Designing a minibinder against a Bacteroidota restriction endonuclease

The target is a restriction endonuclease from Bacteroidota, or possibly one domain of it.

Target sequence: MKNPKWHRTEIILALELYFDSNRGSIDAKNPKIIELSEVLNALPLFMDRPDTEKFRNPNGVSLKLSNFLAIDPTHNGRGMSSYSKLDKEIFEEFVDDKRRLKEMANHIKQSIKTL

Starting minibinder: DDEVELLDKFEEALQKILKEFIKSMKKPKTKKERKKVAKYYIKQMKKQYKKYRRNVKNKDKVKTIYLAYLYVFISFLEVNFGLDFDDDFLDEDD

Backbone model:
Amino acid sequence: MKNPKWHRTEIILALELYFDSNRGSIDAKNPKIIELSEVLNALPLFMDRPDTEKFRNPNGVSLKLSNFLAIDPTHNGRGMSSYSKLDKEIFEEFVDDKRRLKEMANHIKQSIKTL
Amino acid sequence: DDEVELLDKFEEALQKILKEFIKSMKKPKTKKERKKVAKYYIKQMKKQYKKYRRNVKNKDKVKTIYLAYLYVFISFLEVNFGLDFDDDFLDEDD
């Protein structure tokens, strides 16, 4: 029943989509959010997968992207206050280095091939 | 040209290490044995990082590839076994 905490690799992938200029709207029907949900479920993080219907589904990904809205100083974050310390840490690590963020996200995705 | 080939070989080496690590961790082990195996494979990843960092001009690309795989490795340990290792496996003071 409990959704696992988001780990660093997962947050990096979500942040890369957040900063993508072609990201689109933050909602569960966005094709890029659906695609990220599929990538997160394919990562080699879990020996026994959690409940697949609720684990990192498009709604969960959309909520994670909304956490970054609350952190991002270029956005009007009033009305949203929920984010983790790790979310902010990773946001601050990459906000001025989006090229490296994209490169790291791509290599994390490449790690799926180890399965 | 040569640089791209070296980066590809580095990533292939890390993929092999990660694959072998995951396969090993599927076998029954005590917590102490899991930590020992994890330390062994982290050391192998760091060895590959130091080797390729020396031979590749673009040090940032080598570091980025290394950190991507290290983070997957550490996340796997945290998720499945609750093990927590320092994130700073860079060759110097981290």

All structures and binding effects described here are computed predictions, and none has been measured.

1. The first mutant combines T64→F and V72→N in the binder's third helix. T64 rests against target E103 and M104, and V72 against target I108. The pair is predicted to weaken binding greatly, and no reliable bound arrangement emerges. A bulky ring may crowd the interface, or a polar amide may sit poorly against isoleucine. The starting design remains the running best.

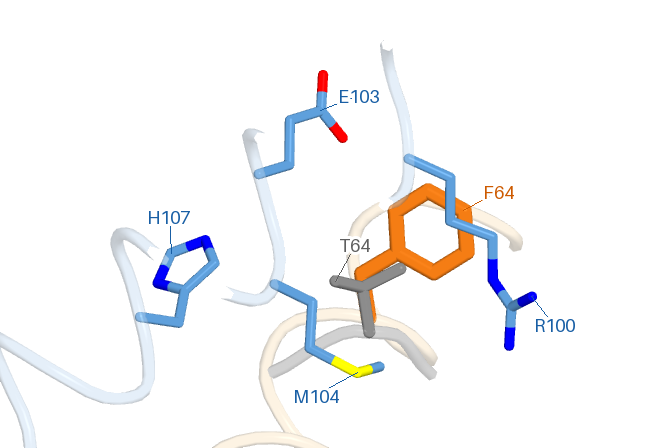
T64→F near target R100, E103, M104 and H107, with the old side chain gray, the new one orange and target residues blue. Here and below, any dashes link polar atoms that lie close in one sampled model; a bond that most other predictions lack is treated as absent in the text.

2. Next come E11→N, in the first helix, and N80→F, in the third. E11 hydrogen-bonds to target H107, and N80 to the backbone of target L45 and M47. This mutant is predicted to bind far worse, and its placement on the target is uncertain. Phenylalanine cannot reproduce an amide's hydrogen bonds, and the shorter asparagine may fall short of H107.

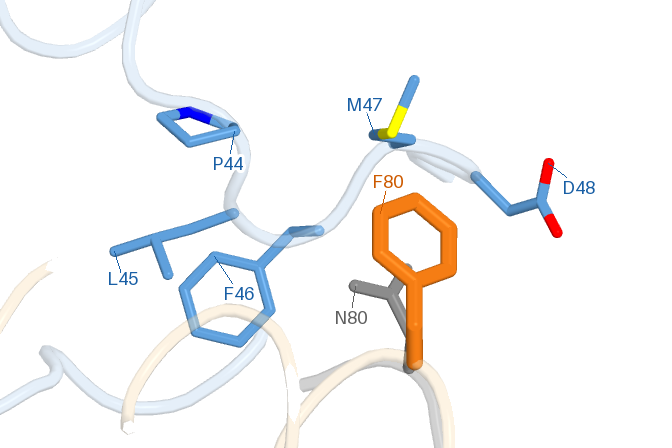
N80→F beside the target stretch from P44 to D48.

3. L18→E and Y71→K each introduce a charge. L18, in the first helix, only grazes target S111, while Y71, in the third, lies against target R8, I12 and M104. The combination is predicted to be strongly deleterious, leaving no dependable model of the complex. Lysine could be repelled by R8, and glutamate could disrupt the packing around binder position 18.

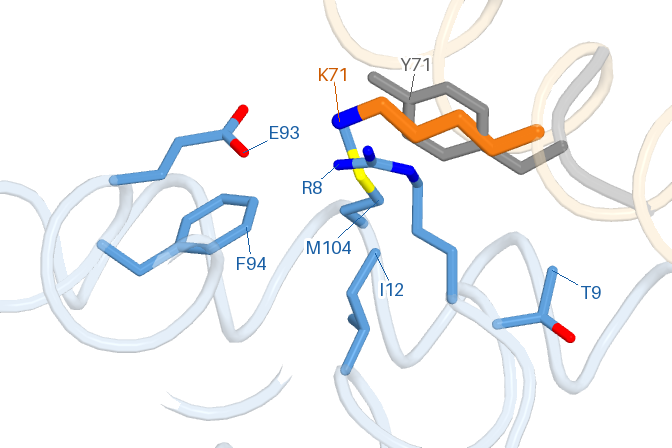
Y71→K, overlaid on the earlier design's pose, with target R8, T9, I12 and M104.

4. This mutant carries M25→L and T64→M. M25, in the first helix, brushes target M47, and T64 contacts target E103 and M104. The prediction is weaker binding. M64 keeps both partners and reaches target R100, but L25 has no lasting contact, and binder L67 and F76 leave target M104 and L45, respectively. Binder S75 gains hydrogen bonds to target H7 and T9, so the contacts give no clear explanation.

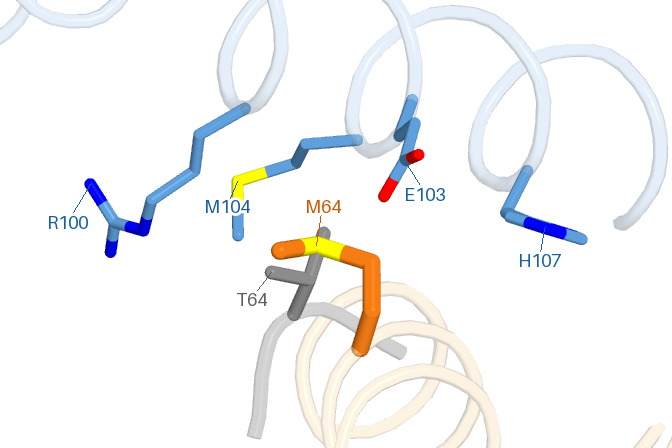
T64→M with target R100, E103, M104 and H107.

5. E11→D shortens the acid bonded to target H107, and V79→F enlarges a third-helix residue touching target H7, L45 and F46. Together they are predicted to destabilize the complex. D11 retains the hydrogen bond, while F79 trades target L45 for P4. The shorter acid might bond with poorer geometry, but the contacts do not settle which substitution is costly.

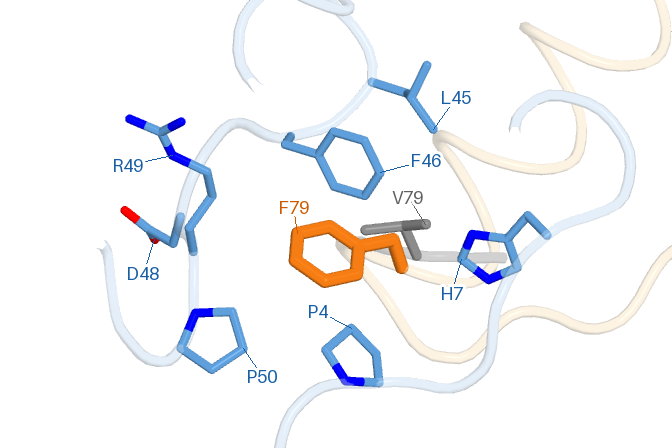
V79→F with target P4, H7, L45 and F46.

6. I42→L alters a second-helix residue with no persistent target contact, and Y71→Q replaces the ring lying against target R8, I12 and M104. This mutant is predicted to bind better and becomes the running best. L42 still makes no steady contact, whereas Q71 hydrogen-bonds to target R8 and T9. Binder Q15 and Y69 gain bonds to the backbone of target Q110 and S111, respectively, and S75 to target H7. A neutral amide plausibly suits this polar spot better than tyrosine or lysine, although L42 may also contribute.

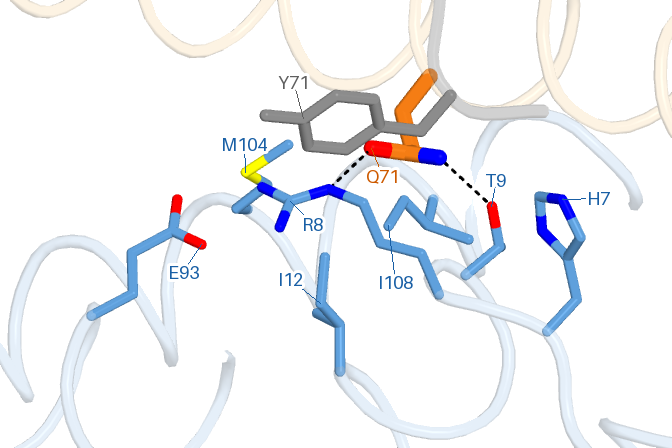
Y71→Q among target H7, R8, T9, I12 and M104.

7. E11→H, A68→L and V79→Q are tried together. E11 bonds to target H107 and touches Q110, A68 in the third helix sits against that same histidine, and V79 contacts target H7, L45 and F46. Binding is predicted to weaken sharply, with no trustworthy docking. Leucine may not fit where alanine approaches H107 so closely, though losing the acid or the nonpolar valine could matter as much.

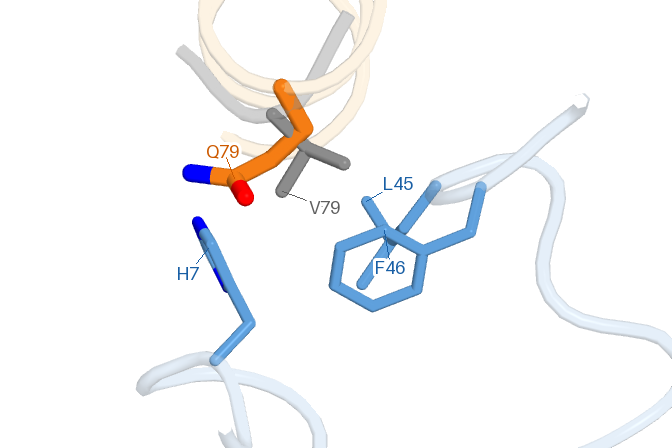
V79→Q near target H7, L45 and F46.

8. The substitutions are Q15→L in the first helix, with I65→G and E78→Q in the third. Q15 bonds to the backbone of target Q110, I65 leans on target H107, and E78 bonds to target H7. The set is predicted to be deleterious. L15 and Q78 touch their partners without hydrogen bonding, G65 scarcely reaches H107, and binder E11 loses its bond to that histidine. Glycine probably both removes packing and loosens the helix.

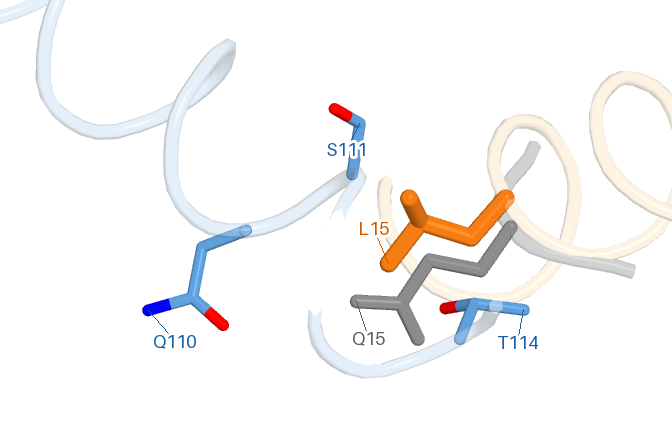
Q15→L with target Q110, S111 and T114.

9. K61→R and V72→A both fall in the third helix. In the running best, K61 only skims target E103, while V72 sits against target I108. The mutant is predicted to bind much worse. R61 makes only glancing contacts, and A72 loses I108 and just brushes target T9. A new salt bridge between binder D60 and target R99 does not compensate. Alanine probably leaves a gap in the nonpolar packing.

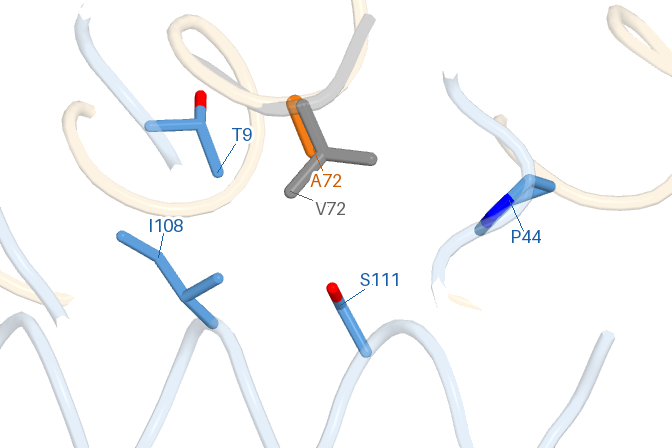
V72→A with target T9, P44, I108 and S111.

10. This mutant joins I22→K, F76→Y and E78→D. I22, in the first helix, contacts target P44 and L115; F76, in the third, contacts target P44 and M47; and E78 bonds to target H7. They are predicted to destabilize the complex severely. K22 bonds to the L115 backbone but leaves P44, Y76 exchanges M47 for L115, and D78 hardly reaches H7. Binder Q15 and Y69 also lose their backbone partners. Added polarity may suit this nonpolar patch poorly.

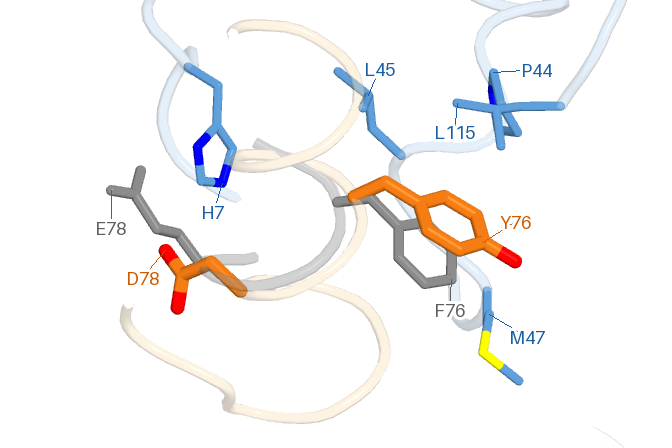
F76→Y and E78→D with target H7, P44, L45, M47 and L115.

11. V72→I and S75→L enlarge neighboring residues on the third helix. V72 touches target I108, and S75 hydrogen-bonds to target H7 and T9 while touching L45. A large weakening of binding is predicted. I72 adds contact with target P44, and L75 spreads over target H7, T9, L43 and L45. However, the serine's hydrogen bonds disappear, as does the bond from binder Q71 to T9. The extra nonpolar contact apparently cannot replace them.

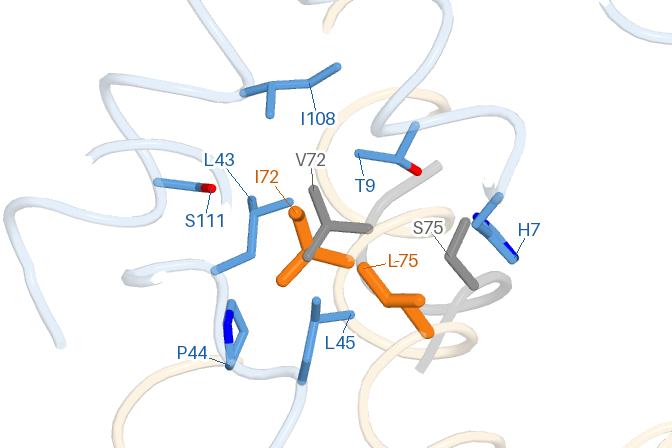
S75→L and V72→I with target H7, T9, L43, P44, L45 and I108.

12. S75→L now accompanies I65→S. The original S75 bonds to target H7 and T9, and I65 rests on target H107. This mutant is predicted to bind worse. S65 still touches H107, while L75 covers target H7, T9 and L45 without hydrogen bonds, and binder E78 loses its bond to H7. Both mutants containing L75 fall behind, suggesting that this site prefers a polar side chain, though neither isolates the substitution.

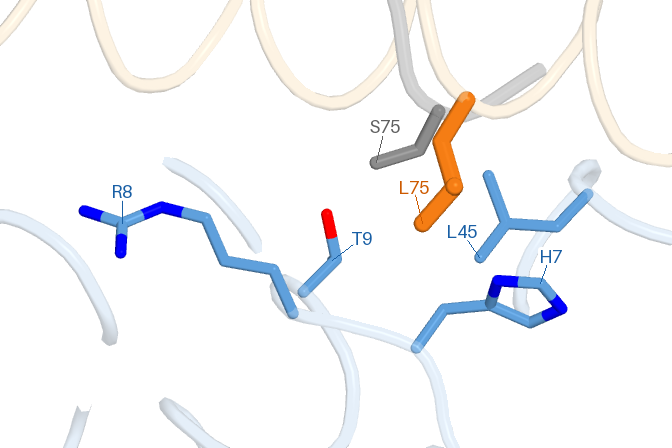
S75→L with target H7, R8, T9 and L45.

13. V79→Y and N80→L alter adjacent residues. V79 contacts target H7, L45 and F46, and N80 bonds to the backbone of target L45 and M47. The pair is predicted to weaken binding. Y79 keeps the valine's partners, but L80 has no stable contact, and binder Q15 and Y69 lose their bonds to the target backbone. As with phenylalanine at position 80, losing the amide is a likely cost.

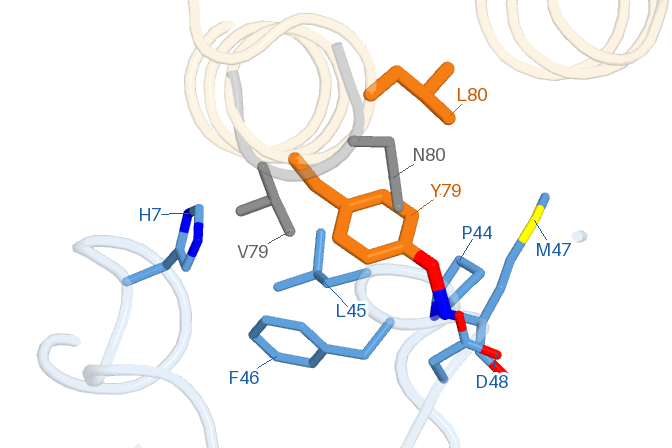
V79→Y and N80→L with target H7, L45, F46 and M47.

14. A68→I, S75→R and E78→R all lie along the third helix. A68 meets target H107, S75 bonds to target H7 and T9, and E78 also bonds to H7. The effect is predicted to be highly deleterious, and the binder cannot be placed with any certainty. The arginines bring positive charge near target K5 and R8, and isoleucine may crowd H107, as leucine at position 68 may have done.

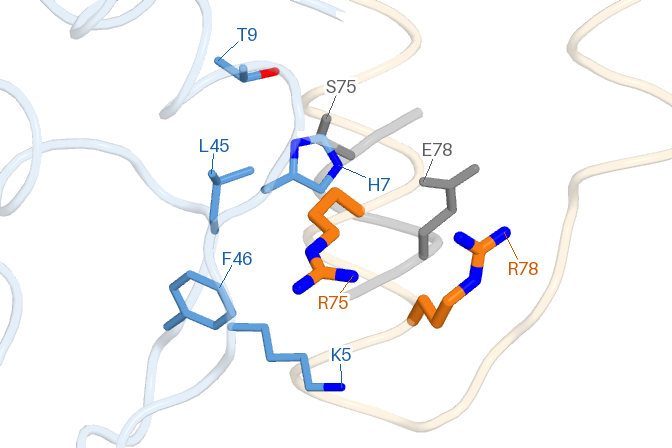
S75→R and E78→R near target K5, H7, T9, L45 and F46.

15. I22→L reshapes the residue touching target P44 and L115, and S75→E replaces the serine bonded to target H7 and T9. These substitutions are predicted to stabilize the complex, giving a new running best. L22 keeps the same partners. E75 bonds to the target's T9 side chain and to the backbone of R8 and T9, while binder E78 loses its bond to H7. R8 and T9 begin a target helix, where exposed backbone NH groups welcome a carboxylate. That plausibly explains the gain, though L22 may share the credit.

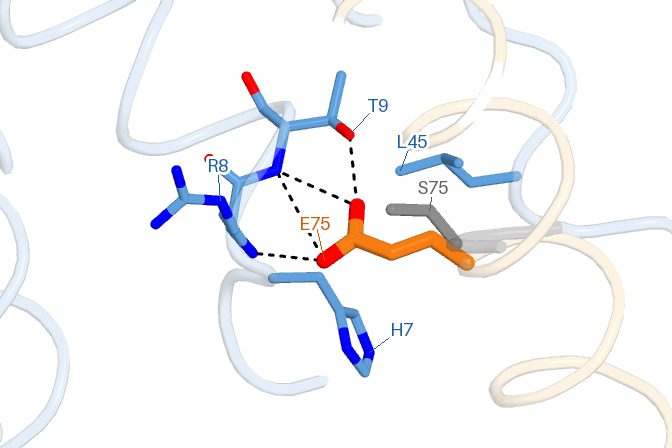
S75→E with target H7, R8, T9 and L45.

16. I65→M, F73→M and V79→Y are combined in the third helix. I65 touches target H107, F73 has no regular target contact, and V79 now touches target H7 and F46. The mutant is predicted to strengthen binding and becomes the running best. M65 stays on H107, M73 remains uninvolved, and Y79 adds target P4. Binder L18 and F76 gain contact with target S111 and L45, respectively, though E75 loses its R8 backbone bond. Broader packing may explain the gain, but no single substitution can be credited. Y79's success in this company points further toward L80 as the liability in mutant 13.

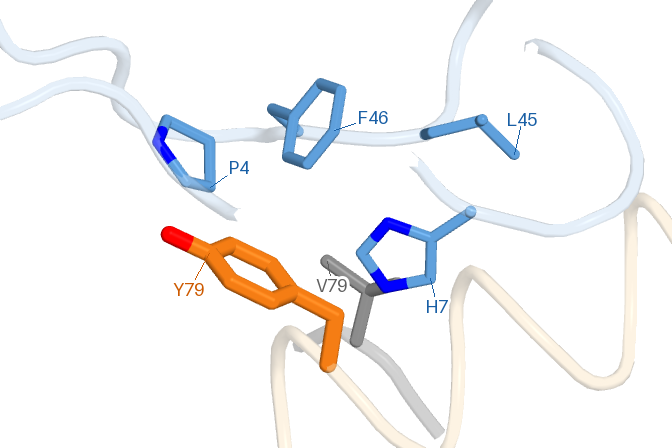
V79→Y with target P4, H7, L45 and F46.

17. M65→R replaces the methionine against target H107, and F76→I removes the ring lying on target L45 and M47. The outcome is predicted to be deleterious. R65 still contacts H107, while I76 touches target P44 and L45 but loses M47. Isoleucine may cover this loop less fully than phenylalanine, and a positive charge may be less suitable beside the histidine.

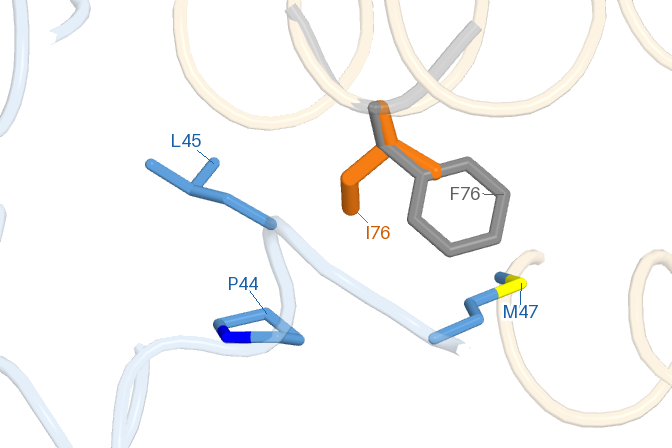
F76→I with target P44, L45 and M47.

18. Q15→H and L22→R both change the first helix. Q15 bonds to the backbone of target Q110 and touches T114, and L22 contacts target P44 and L115. This mutant is predicted to bind worse. H15 bonds instead to the backbone of target S111 and K113, R22 loses L115, and binder L18 and K19 lose contact with target S111 and L115, respectively. Like lysine earlier, arginine at position 22 may be a poor match for nonpolar partners.

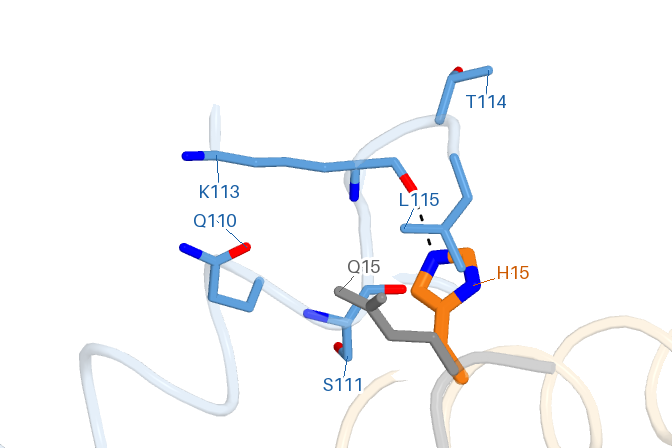
Q15→H with target Q110, S111, K113, T114 and L115.

The best design overall is mutant 16, which carries I22→L, I42→L, I65→M, Y71→Q, F73→M, S75→E and V79→Y. It is predicted to bind far better than the starting design, and its interface is modelled with confidence.

Final minibinder: DDEVELLDKFEEALQKILKEFLKSMKKPKTKKERKKVAKYYLKQMKKQYKKYRRNVKNKDKVKTMYLAYLQVMIEFLEYNFGLDFDDDFLDEDD

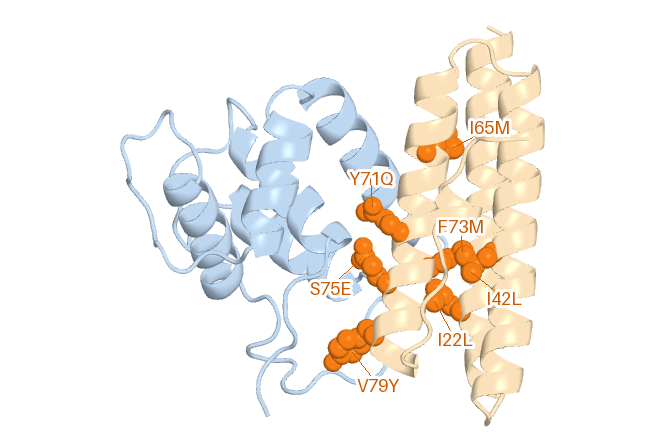
The final complex, with the target pale blue, the binder pale orange and the side chains that differ from the start as orange spheres.

The predictions favor a binder whose third helix carries most of the interface, supported by the first. Because the substitutions were tested in groups, each preference is an inference. Target R8 and T9 call for hydrogen-bonding partners, here an amide at binder position 71 and a carboxylate at 75. The target loop from P44 to M47 favors nonpolar cover from binder L22, V72, F76 and F81, with N80 bonding to its backbone and Y79 reaching across target F46, H7 and P4.

Around target H107, the favored binder residues are glutamate at 11, a sizeable nonpolar side chain at 65 and a small one at 68. Nearby, binder K61 pairs with target E103, and T64 fits against E103 and M104. Binder Q15, K19 and Y69 hydrogen-bond to the backbone near the target's C-terminus.

The predictions argue against positive charge at binder positions 22, 65, 71, 75 and 78, extra bulk at 64 or 68, and nonpolar replacements for the hydrogen-bonding residues at 75 and 80. Valine at 72 and phenylalanine at 76 appear best left in place.